Interviewer: What is the target?

Designer: It is a DUF402 domain-containing protein from Alicyclobacillaceae, possibly just one domain of it. The site is made mostly of strands and loops, with a hydrophobic patch bordered by charged side chains. All structures and binding outcomes here come from computation, with nothing measured.

Interviewer: The target's sequence is MALREGRVQQIHKREERGIDRSNEPFVIEKLVRRPGLVVVQRPAFEQGYTNHLREIYPQWGIAVSTCMDKGVPVKHPRLRFDHYVDLVKVWEDQEYIYVEDMYVDVLLYERSYYHIIDLEEFGQAIFSRQMSLAEARRVLDNTQRFVDSFKRSRLSYQVWKHKYGVHRRYP

The starting design, a 73-residue minibinder, is MEELLRRLSPEERDIFDELVEMARANELTADHAYRMYKVAKVNGFSSAYLALMRGLVAELRRRERRRRGRRRR

Co-folded model of the target and the binder:
Amino acid sequence: MALREGRVQQIHKREERGIDRSNEPFVIEKLVRRPGLVVVQRPAFEQGYTNHLREIYPQWGIAVSTCMDKGVPVKHPRLRFDHYVDLVKVWEDQEYIYVEDMYVDVLLYERSYYHIIDLEEFGQAIFSRQMSLAEARRVLDNTQRFVDSFKRSRLSYQVWKHKYGVHRRYP
Amino acid sequence: MEELLRRLSPEERDIFDELVEMARANELTADHAYRMYKVAKVNGFSSAYLALMRGLVAELRRRERRRRGRRRR
């Protein structure tokens, strides 16, 4: 099944640029690639912070976005969440890393709670055949695994990274 | 449109106006606007705000399709 435009972010492996899900080019300020982790830093979307950081964990099927102000994580200036988690599918070719939105998102509030959003739209995507049942099952499994691990991390993404991030992903 | 704008709280109006200014400056993508809409919905923003945001997202999607030289039905 062909993927719809507007769901796939493309990250160039060597040139400091990408193509966002609106099919618009964006500047990559910094790209770090490690086994089990791709980190993309780009300019902030709006006033109130300096950079947007996206930490992509292919084996977890998630991408975590954080507003950064001069190297320090901050809440989104208007809507006050600490992190925005996308459920994603990740693959690559010779030139690009592809990050596909899989409809489910999780809002994180550091040391407080989380909020799973877009389950209705996820269901509609299954009904309209925008993903396979196997993909849908994987998204649900990954969502459950992530929120359970986040809870075991005292509802802290910083703790989660120490327990499950790059260092814990090396067997 | 004007009736919906009058129904917004001061906070809702301030956020919406900022997003409109970003859109006019070509600094707002449909994808980002949609994420802002989803978070606002979960945060219990008014139906007037959500309706205005749906309109803004739709407009941004139309602009992006035109930039790609294609039209969608």
């Amino acid at each position: 099944m062909a993927l719809r435009e507007g769901r796939v972010q493309q990250i160039h492996k060597r040139e400091e640029r990408g193509i966002d899900r609106s099919n618009e080019p964006f500047v990559i300020e910094k790209l770090v690639r490690r086994p089990g982790l791709v980190v993309v830093q780009r300019p902030a979307f709006e006033q109130g912070y300096t950079n947007h950081l996206r930490e992509i964990y292919p084996q977890w099927g998630i991408a975590v976005s954080t507003c950064m102000d001069k190297g320090v994580p901050v809440k989104h200036p208007r809507l006050r969440f600490d992190h925005y988690v996308d459920l994603v599918k990740v693959w690559e070719d010779q030139e690009y890393i592809y990050v596909e939105d899989m409809y489910v998102d999780v809002l994180l509030y550091e040391r407080s709670y989380y909020h799973i959003i877009d389950l209705e739209e996820f269901g509609q995507a299954i009904f309209s055949r925008q993903m396979s049942l196997a993909e849908a099952r994987r998204v649900l499994d990954n969502t459950q695994r992530f929120v359970d691990s986040f809870k075991r991390s005292r509802l802290s993404y910083q703790v989660w990274k120490h327990k499950y991030g790059v260092h814990r992903r090396y067997p | 449109m004007e009736e919906l704008l009058r129904r917004l709280s001061p906070e809702e109006r301030d956020i919406f106006d900022e997003l409109v200014e970003m859109a006019r400056a070509n600094e707002l993508t449909a994808d980002h606007a949609y994420r802002m809409y989803k978070v606002a919905k979960v945060n219990g923003f008014s139906s007037a705000y959500l309706a205005l945001m749906r309109g803004l997202v739709a407009e941004l999607r139309r602009r992006e399709r035109r930039r790609r030289g294609r039209r969608r039905r």

How do they meet?

Designer: Mainly through the binder's third helix, which lies across the target's Leu79, Phe81, Tyr84 and Leu107 and reaches acidic residues nearby. The binder's second helix touches the target's Glu46 and Arg78, and its fourth runs beside Glu5 and Ser22 to Glu24. Each variant is built on the running best and compared with it.

Interviewer: Hypothetically, would arginine in place of Asp31, glutamine in place of Arg35 and leucine in place of Val42 make predicted binding worse or better?

Designer: Worse, by prediction. Originally, Asp31 forms a salt bridge with the target's Arg21, Arg35 forms one with Asp86, and Val42 rests on His115 and Ile117. The variant adopts a different pose, with Arg31 grazing the target's Gln144, Gln35 against Leu140, and Leu42 against Leu119 and Glu120. Losing the charge pairs may dislodge it, but no mutation can be singled out.

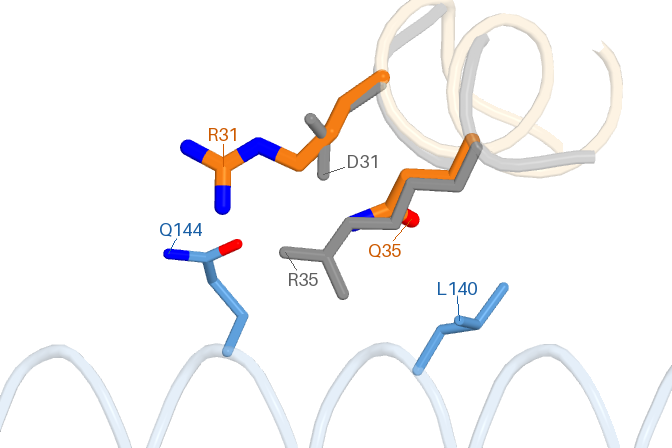
Arg31 and Gln35 near the target's Leu140 and Gln144, with the old binder laid onto the new pose; old side chains are gray, new ones orange and target residues blue. Here and below, any dashes link polar atoms that lie close in one sampled model; the text goes by what most predictions agree on, which may be fewer bonds.

Interviewer: Is the variant with just alanine in place of Asp31 predicted to bind less well than the running best?

Designer: Yes, the prediction is far weaker binding. Asp31 packs against the target's Arg21, pairs with its charge and makes a backbone hydrogen bond with Ser22. With alanine, no reliable pose emerges. A methyl group cannot offset arginine's charge, so the salt bridge probably helps anchor this end of the helix.

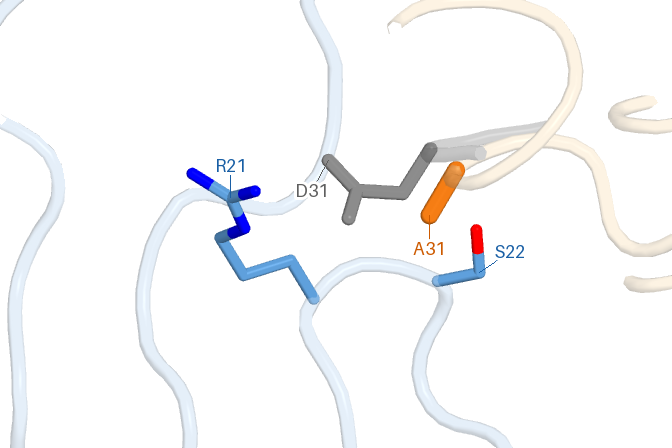
Alanine in place of Asp31, beside the target's Arg21 and Ser22.

Interviewer: What is the expected outcome of phenylalanine in place of Tyr34?

Designer: Binding is expected to diminish. The tyrosine hydrogen-bonds to the target's Glu121, whereas phenylalanine only leans against it. The side chains differ by just a hydroxyl, which suggests that the hydrogen bond is useful.

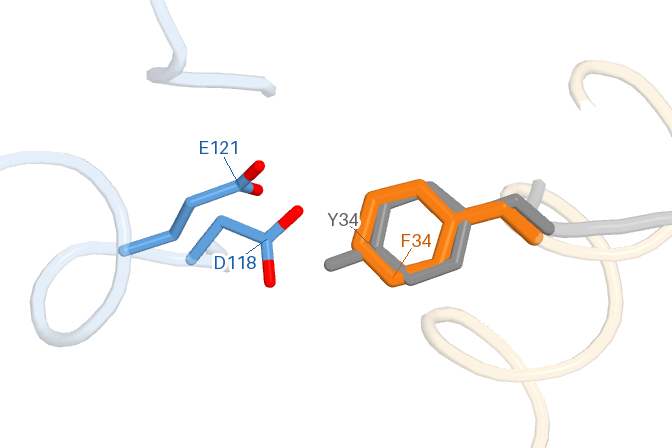
Phenylalanine in place of Tyr34, with the target's Asp118 and Glu121.

Interviewer: Is valine in place of Ala30 likely to make the binder stickier?

Designer: No, it is predicted to be much less sticky. Ala30 only brushes the target's Ser22, and the valine variant has no dependable pose. So light a contact explains little, though a branched side chain might crowd the spot or unsettle the helix.

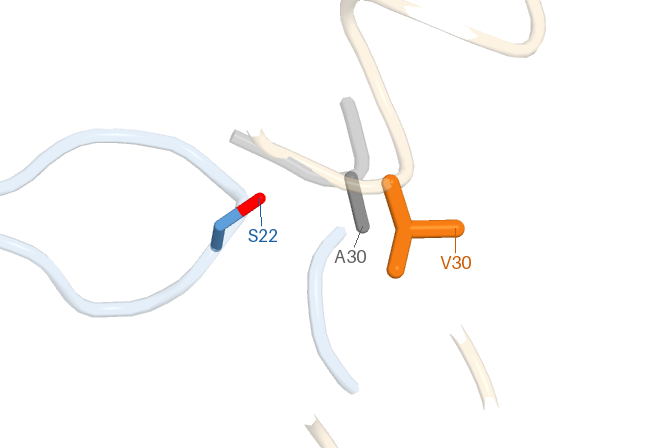
Valine in place of Ala30, near the target's Ser22.

Interviewer: Is asparagine in place of Val39 bad news for predicted binding?

Designer: Yes, very bad news in the prediction. Val39 nestles among the target's Leu79, Phe81, Tyr84 and Leu107, and with asparagine the binder cannot be placed confidently. Burying an amide in that hydrophobic patch would strip away its water with little to compensate.

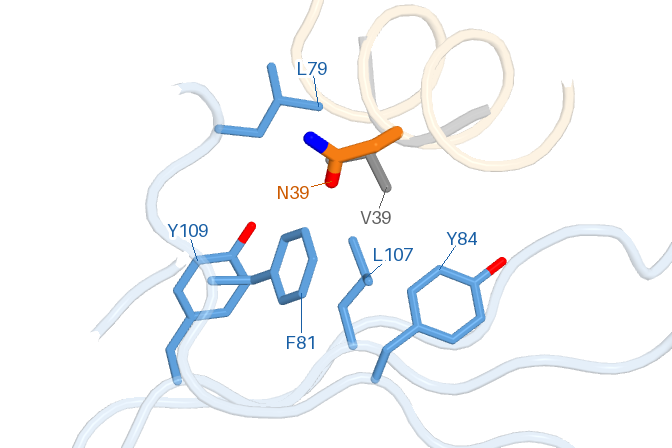
Asparagine in place of Val39, laid onto the earlier pose among the target's Leu79, Phe81, Tyr84, Leu107 and Tyr109.

Interviewer: Is glutamate in place of Tyr34 expected to make this a weaker binder?

Designer: Yes, it is predicted to be far weaker, with no trustworthy pose. Glutamate removes the ring and puts a negative charge where tyrosine donates a hydrogen bond to the target's Glu121. Repulsion between the acids could explain why it fares worse than phenylalanine.

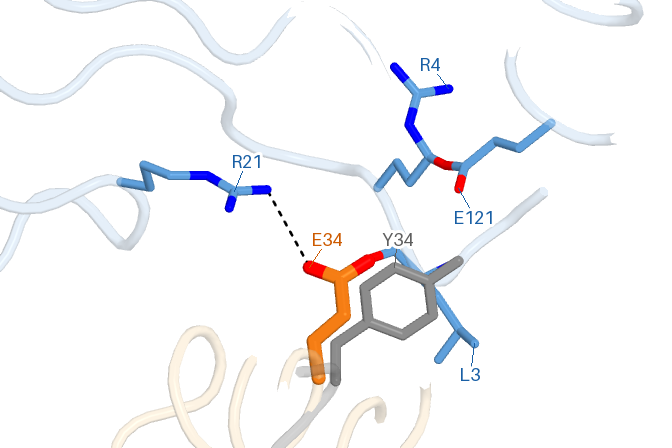
Glutamate in place of Tyr34, with the target's Leu3, Arg4, Arg21 and Glu121.

Interviewer: Would leucine in place of Met36 make computed binding worse or better?

Designer: Much worse, as modelled. Met36 lies against the target's His76 and Leu79, while the leucine variant finds no convincing pose. Both are hydrophobic, so shape may be the issue: methionine's slender, flexible chain can fit where a forked one may not.

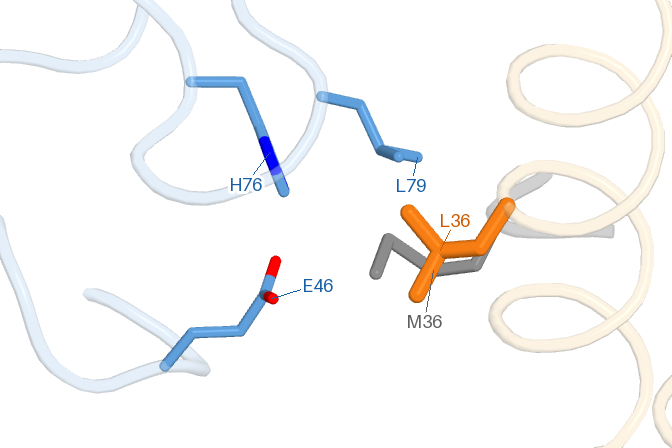
Leucine in place of Met36, with the target's Glu46, His76 and Leu79.

Interviewer: Is the variant with glutamine in place of Asn43 expected to bind less well?

Designer: No, it is predicted to bind better. Asn43 scarcely reaches the target's Leu79 and Tyr109. Gln43 packs against Leu79 and hydrogen-bonds to both its backbone and Tyr109, so the extra methylene seems to bring the amide within range. Elsewhere, the binder's Arg54 gains contact with the target's Leu3, and its Thr29 leaves Ser22. This variant becomes the running best.

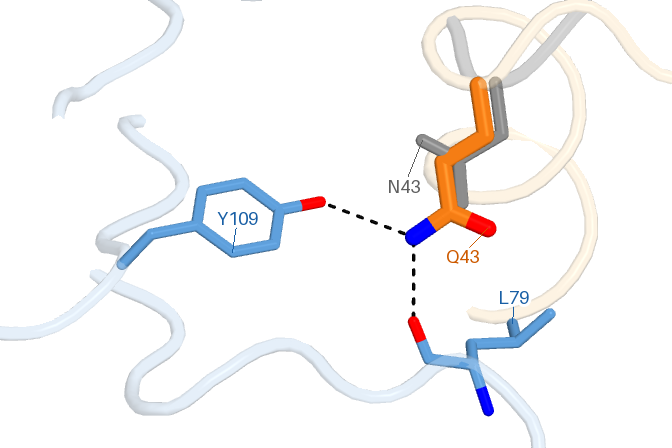
Glutamine in place of Asn43, with the target's Leu79 and Tyr109.

Interviewer: What outcome is expected from glutamine in place of Val57?

Designer: A large drop in predicted binding. Val57, on the fourth helix, packs against the target's Leu3, and glutamine leaves the pose uncertain. A longer, polar side chain is presumably a poor partner for that leucine.

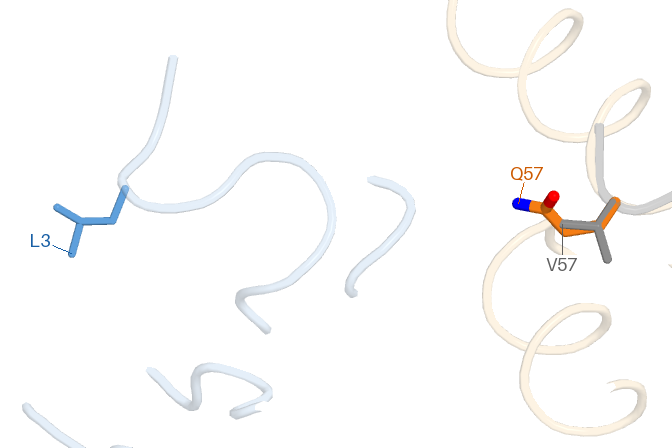
Glutamine in place of Val57, beside the target's Leu3.

Interviewer: Is isoleucine in place of Arg35 likely to make it stickier?

Designer: No, it is expected to be far less sticky, and no reliable pose is found. Arg35 sits close to the target's Arg21 and Arg54, which looks unfavorable, but it also lies against Tyr84 and forms a salt bridge with Asp86. Isoleucine lacks the reach and charge for that bridge, a loss that apparently outweighs any relief from repulsion.

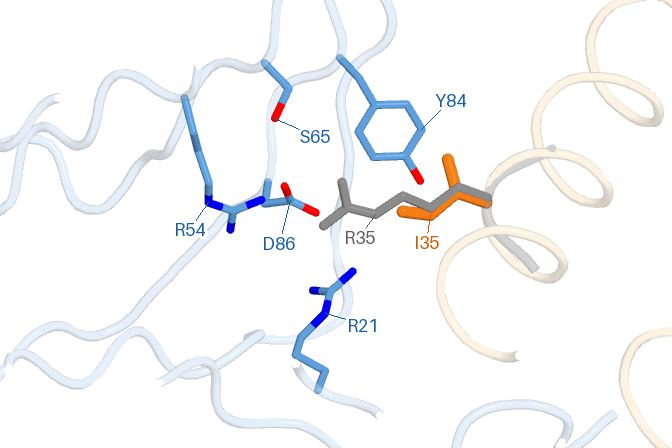
Isoleucine in place of Arg35, laid onto the earlier pose with the target's Arg21, Arg54, Ser65, Tyr84 and Asp86.

Interviewer: Would asparagine in place of Tyr34 be bad news?

Designer: Yes, the prediction is much poorer binding, without a settled pose. In the running best, Tyr34 packs on the target's Leu3 and Arg4 as well as bonding to Glu121. Asparagine can donate hydrogen bonds but is probably too short for these jobs. Together, the mutations here suggest that both ring and hydroxyl matter.

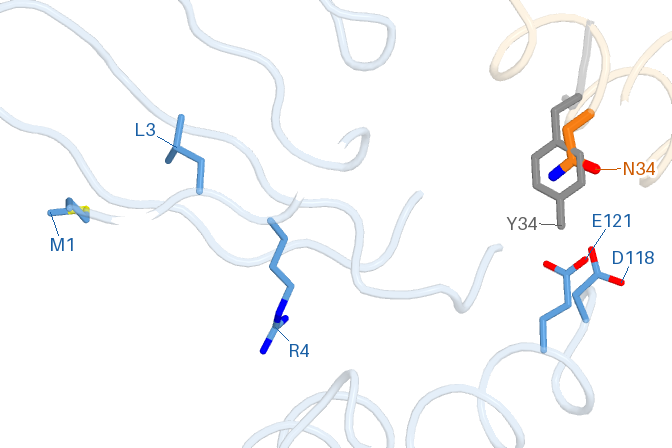
Asparagine in place of Tyr34, with the target's Met1, Leu3, Arg4, Asp118 and Glu121.

Interviewer: Does isoleucine in place of Gln43 weaken the modelled binding?

Designer: Yes, sharply, according to the prediction, and the pose becomes unreliable. Isoleucine's side chain cannot make glutamine's hydrogen bonds to the target's Tyr109 and Leu79 backbone. Given the shorter asparagine's showing, this position seems to need both length and polarity.

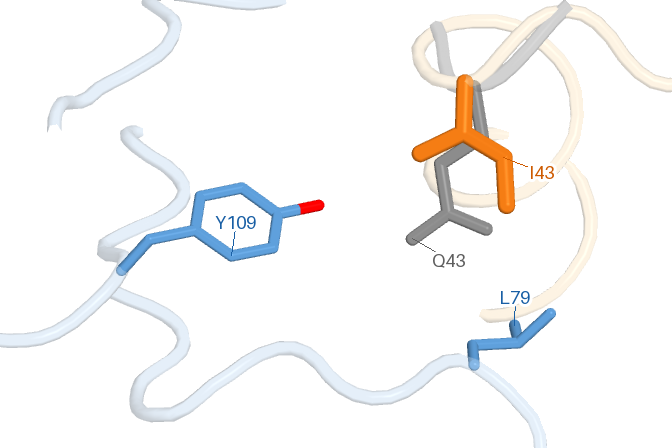
Isoleucine in place of Gln43, laid onto the earlier pose beside the target's Leu79 and Tyr109.

Interviewer: Hypothetically, is predicted binding worse or better with alanine in place of Arg6?

Designer: Better, as computed. Neither residue at this first-helix position touches the target consistently, so the contacts do not explain the gain. The mutation joins Gln43 in the running best.

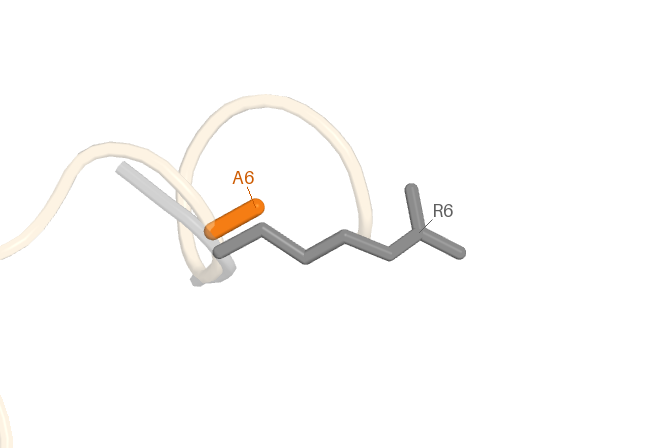
Alanine in place of Arg6, with no target residue close enough to be drawn.

Interviewer: Is the variant with tryptophan in place of Glu27, leucine in place of His32 and aspartate in place of Met36 expected to bind less well?

Designer: Yes, it is predicted to bind far less well. Glu27 hardly touches the target's Phe45, while Trp27 rests on Gln47. Leu32 packs on the target's Phe45 and Glu46 but lacks histidine's hydrogen bond to Glu46. Asp36 keeps the Leu79 contact and pairs with the target's Arg78, yet loses methionine's packing on His76 and brings negative charge near Glu46. The binder's Asp31 also loses its bond to Ser22. These costs may outweigh the new contacts, though the blame cannot be apportioned.

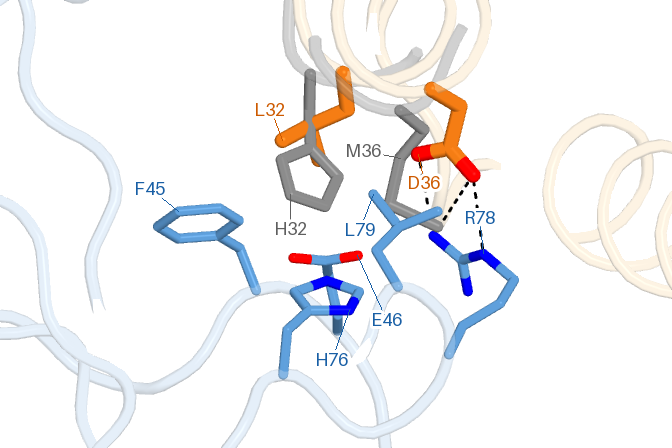
Leu32 and Asp36, with the target's Phe45, Glu46, His76, Arg78 and Leu79.

Interviewer: What is expected from leucine in place of Ile15, arginine in place of Tyr34 and glutamine in place of Met36?

Designer: Binding is predicted to be much diminished. Leu15 packs on the target's Arg78 as isoleucine does. Arg34 forms salt bridges with the target's Asp118 and Glu121, but gives up the packing on Leu3 and Arg4 and approaches the positive Arg7. Gln36 stays against the target's Leu79 and hydrogen-bonds to Glu46 and His76. The added polar contacts may not repay the lost packing, but no mutation is isolated here.

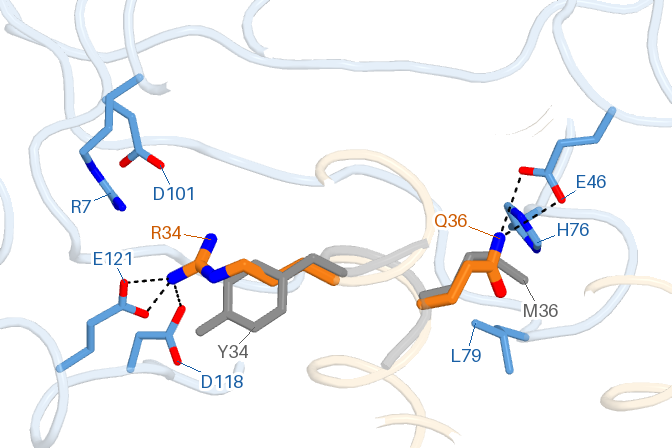
Arg34 and Gln36, with the target's Arg7, Glu46, His76, Leu79, Asp101, Asp118 and Glu121.

Interviewer: Are tyrosine in place of His32, alanine in place of Val42 and leucine in place of Arg61 likely to make the binder stickier?

Designer: Yes, it is predicted to be stickier. Tyr32 keeps histidine's packing on the target's Phe45 and hydrogen bond to Glu46, adding packing on Glu46 and a bond to His76. Ala42 retains the target's Ile117 but loses His115. Arg61 bonds to the backbone of the target's Leu3 and lies along Arg4 and Glu5, whereas Leu61 packs on Leu3 and Arg4. Tyrosine's reach and leucine's hydrophobic contact are plausible contributors, though the gain belongs to the set. All three enter the running best.

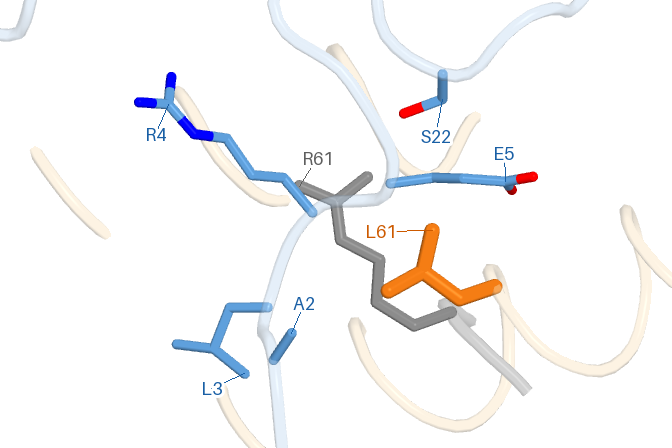
Leucine in place of Arg61, with the target's Ala2, Leu3, Arg4, Glu5 and Ser22.

Interviewer: Is serine in place of Ala42 bad news for computed binding?

Designer: Yes, it is predicted to be very bad news. Serine still touches the target's Ile117, but the binder's Arg35 loses its salt bridge with Asp86, among other shifts. A hydroxyl may suit this nonpolar contact poorly, and serine favors helices less than alanine does.

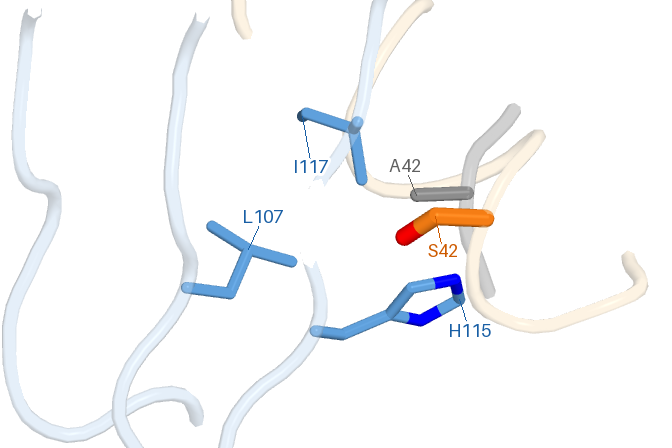
Serine in place of Ala42, with the target's Leu107, His115 and Ile117.

Interviewer: Which design comes out best overall?

Designer: The one carrying Ala6, Tyr32, Ala42, Gln43 and Leu61, which has a confidently modelled interface and is predicted to bind far better than the start. Its sequence is MEELLARLSPEERDIFDELVEMARANELTADYAYRMYKVAKAQGFSSAYLALMRGLVAELLRRERRRRGRRRR

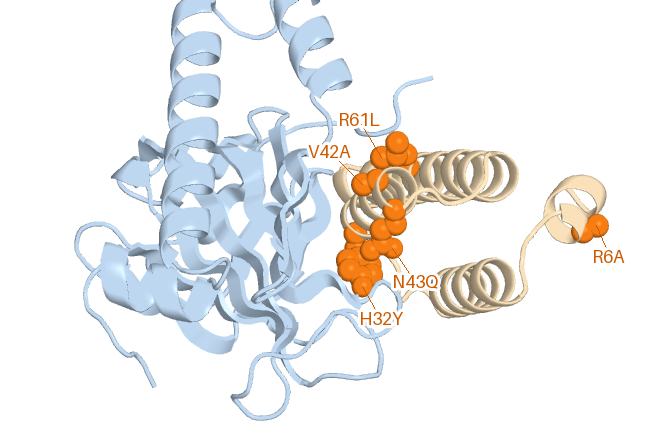
The final complex, with the target pale blue, the binder pale orange and side chains that differ from the start as orange spheres.

Interviewer: What does this target want from a binder?

Designer: The predictions favor a third helix with nonpolar contacts framed by well-matched polar ones. The binder's Val39 fills the hydrophobic patch, flexible Met36 lies against the target's His76 and Leu79, and positions 30 and 42 suit small nonpolar residues. The binder's Asp31 and Arg35 pair with the target's Arg21 and Asp86, while its Lys38, never varied, pairs with Asp105 and Asp118. Tyrosine at binder position 34 supplies both packing and a hydrogen bond, and glutamine at 43 has the reach for the target's Tyr109 and Leu79 backbone. On the fourth helix, Val57 gives the target's Leu3 a hydrophobic partner. The binder's Tyr32 and Leu61 also fit, though they are supported only as part of a set.

The predictions disfavor polar side chains at binder positions 39, 42 and 57, branching at 30 and 36, replacing Tyr34, and removing the charges at 31 and 35 or the amide at 43.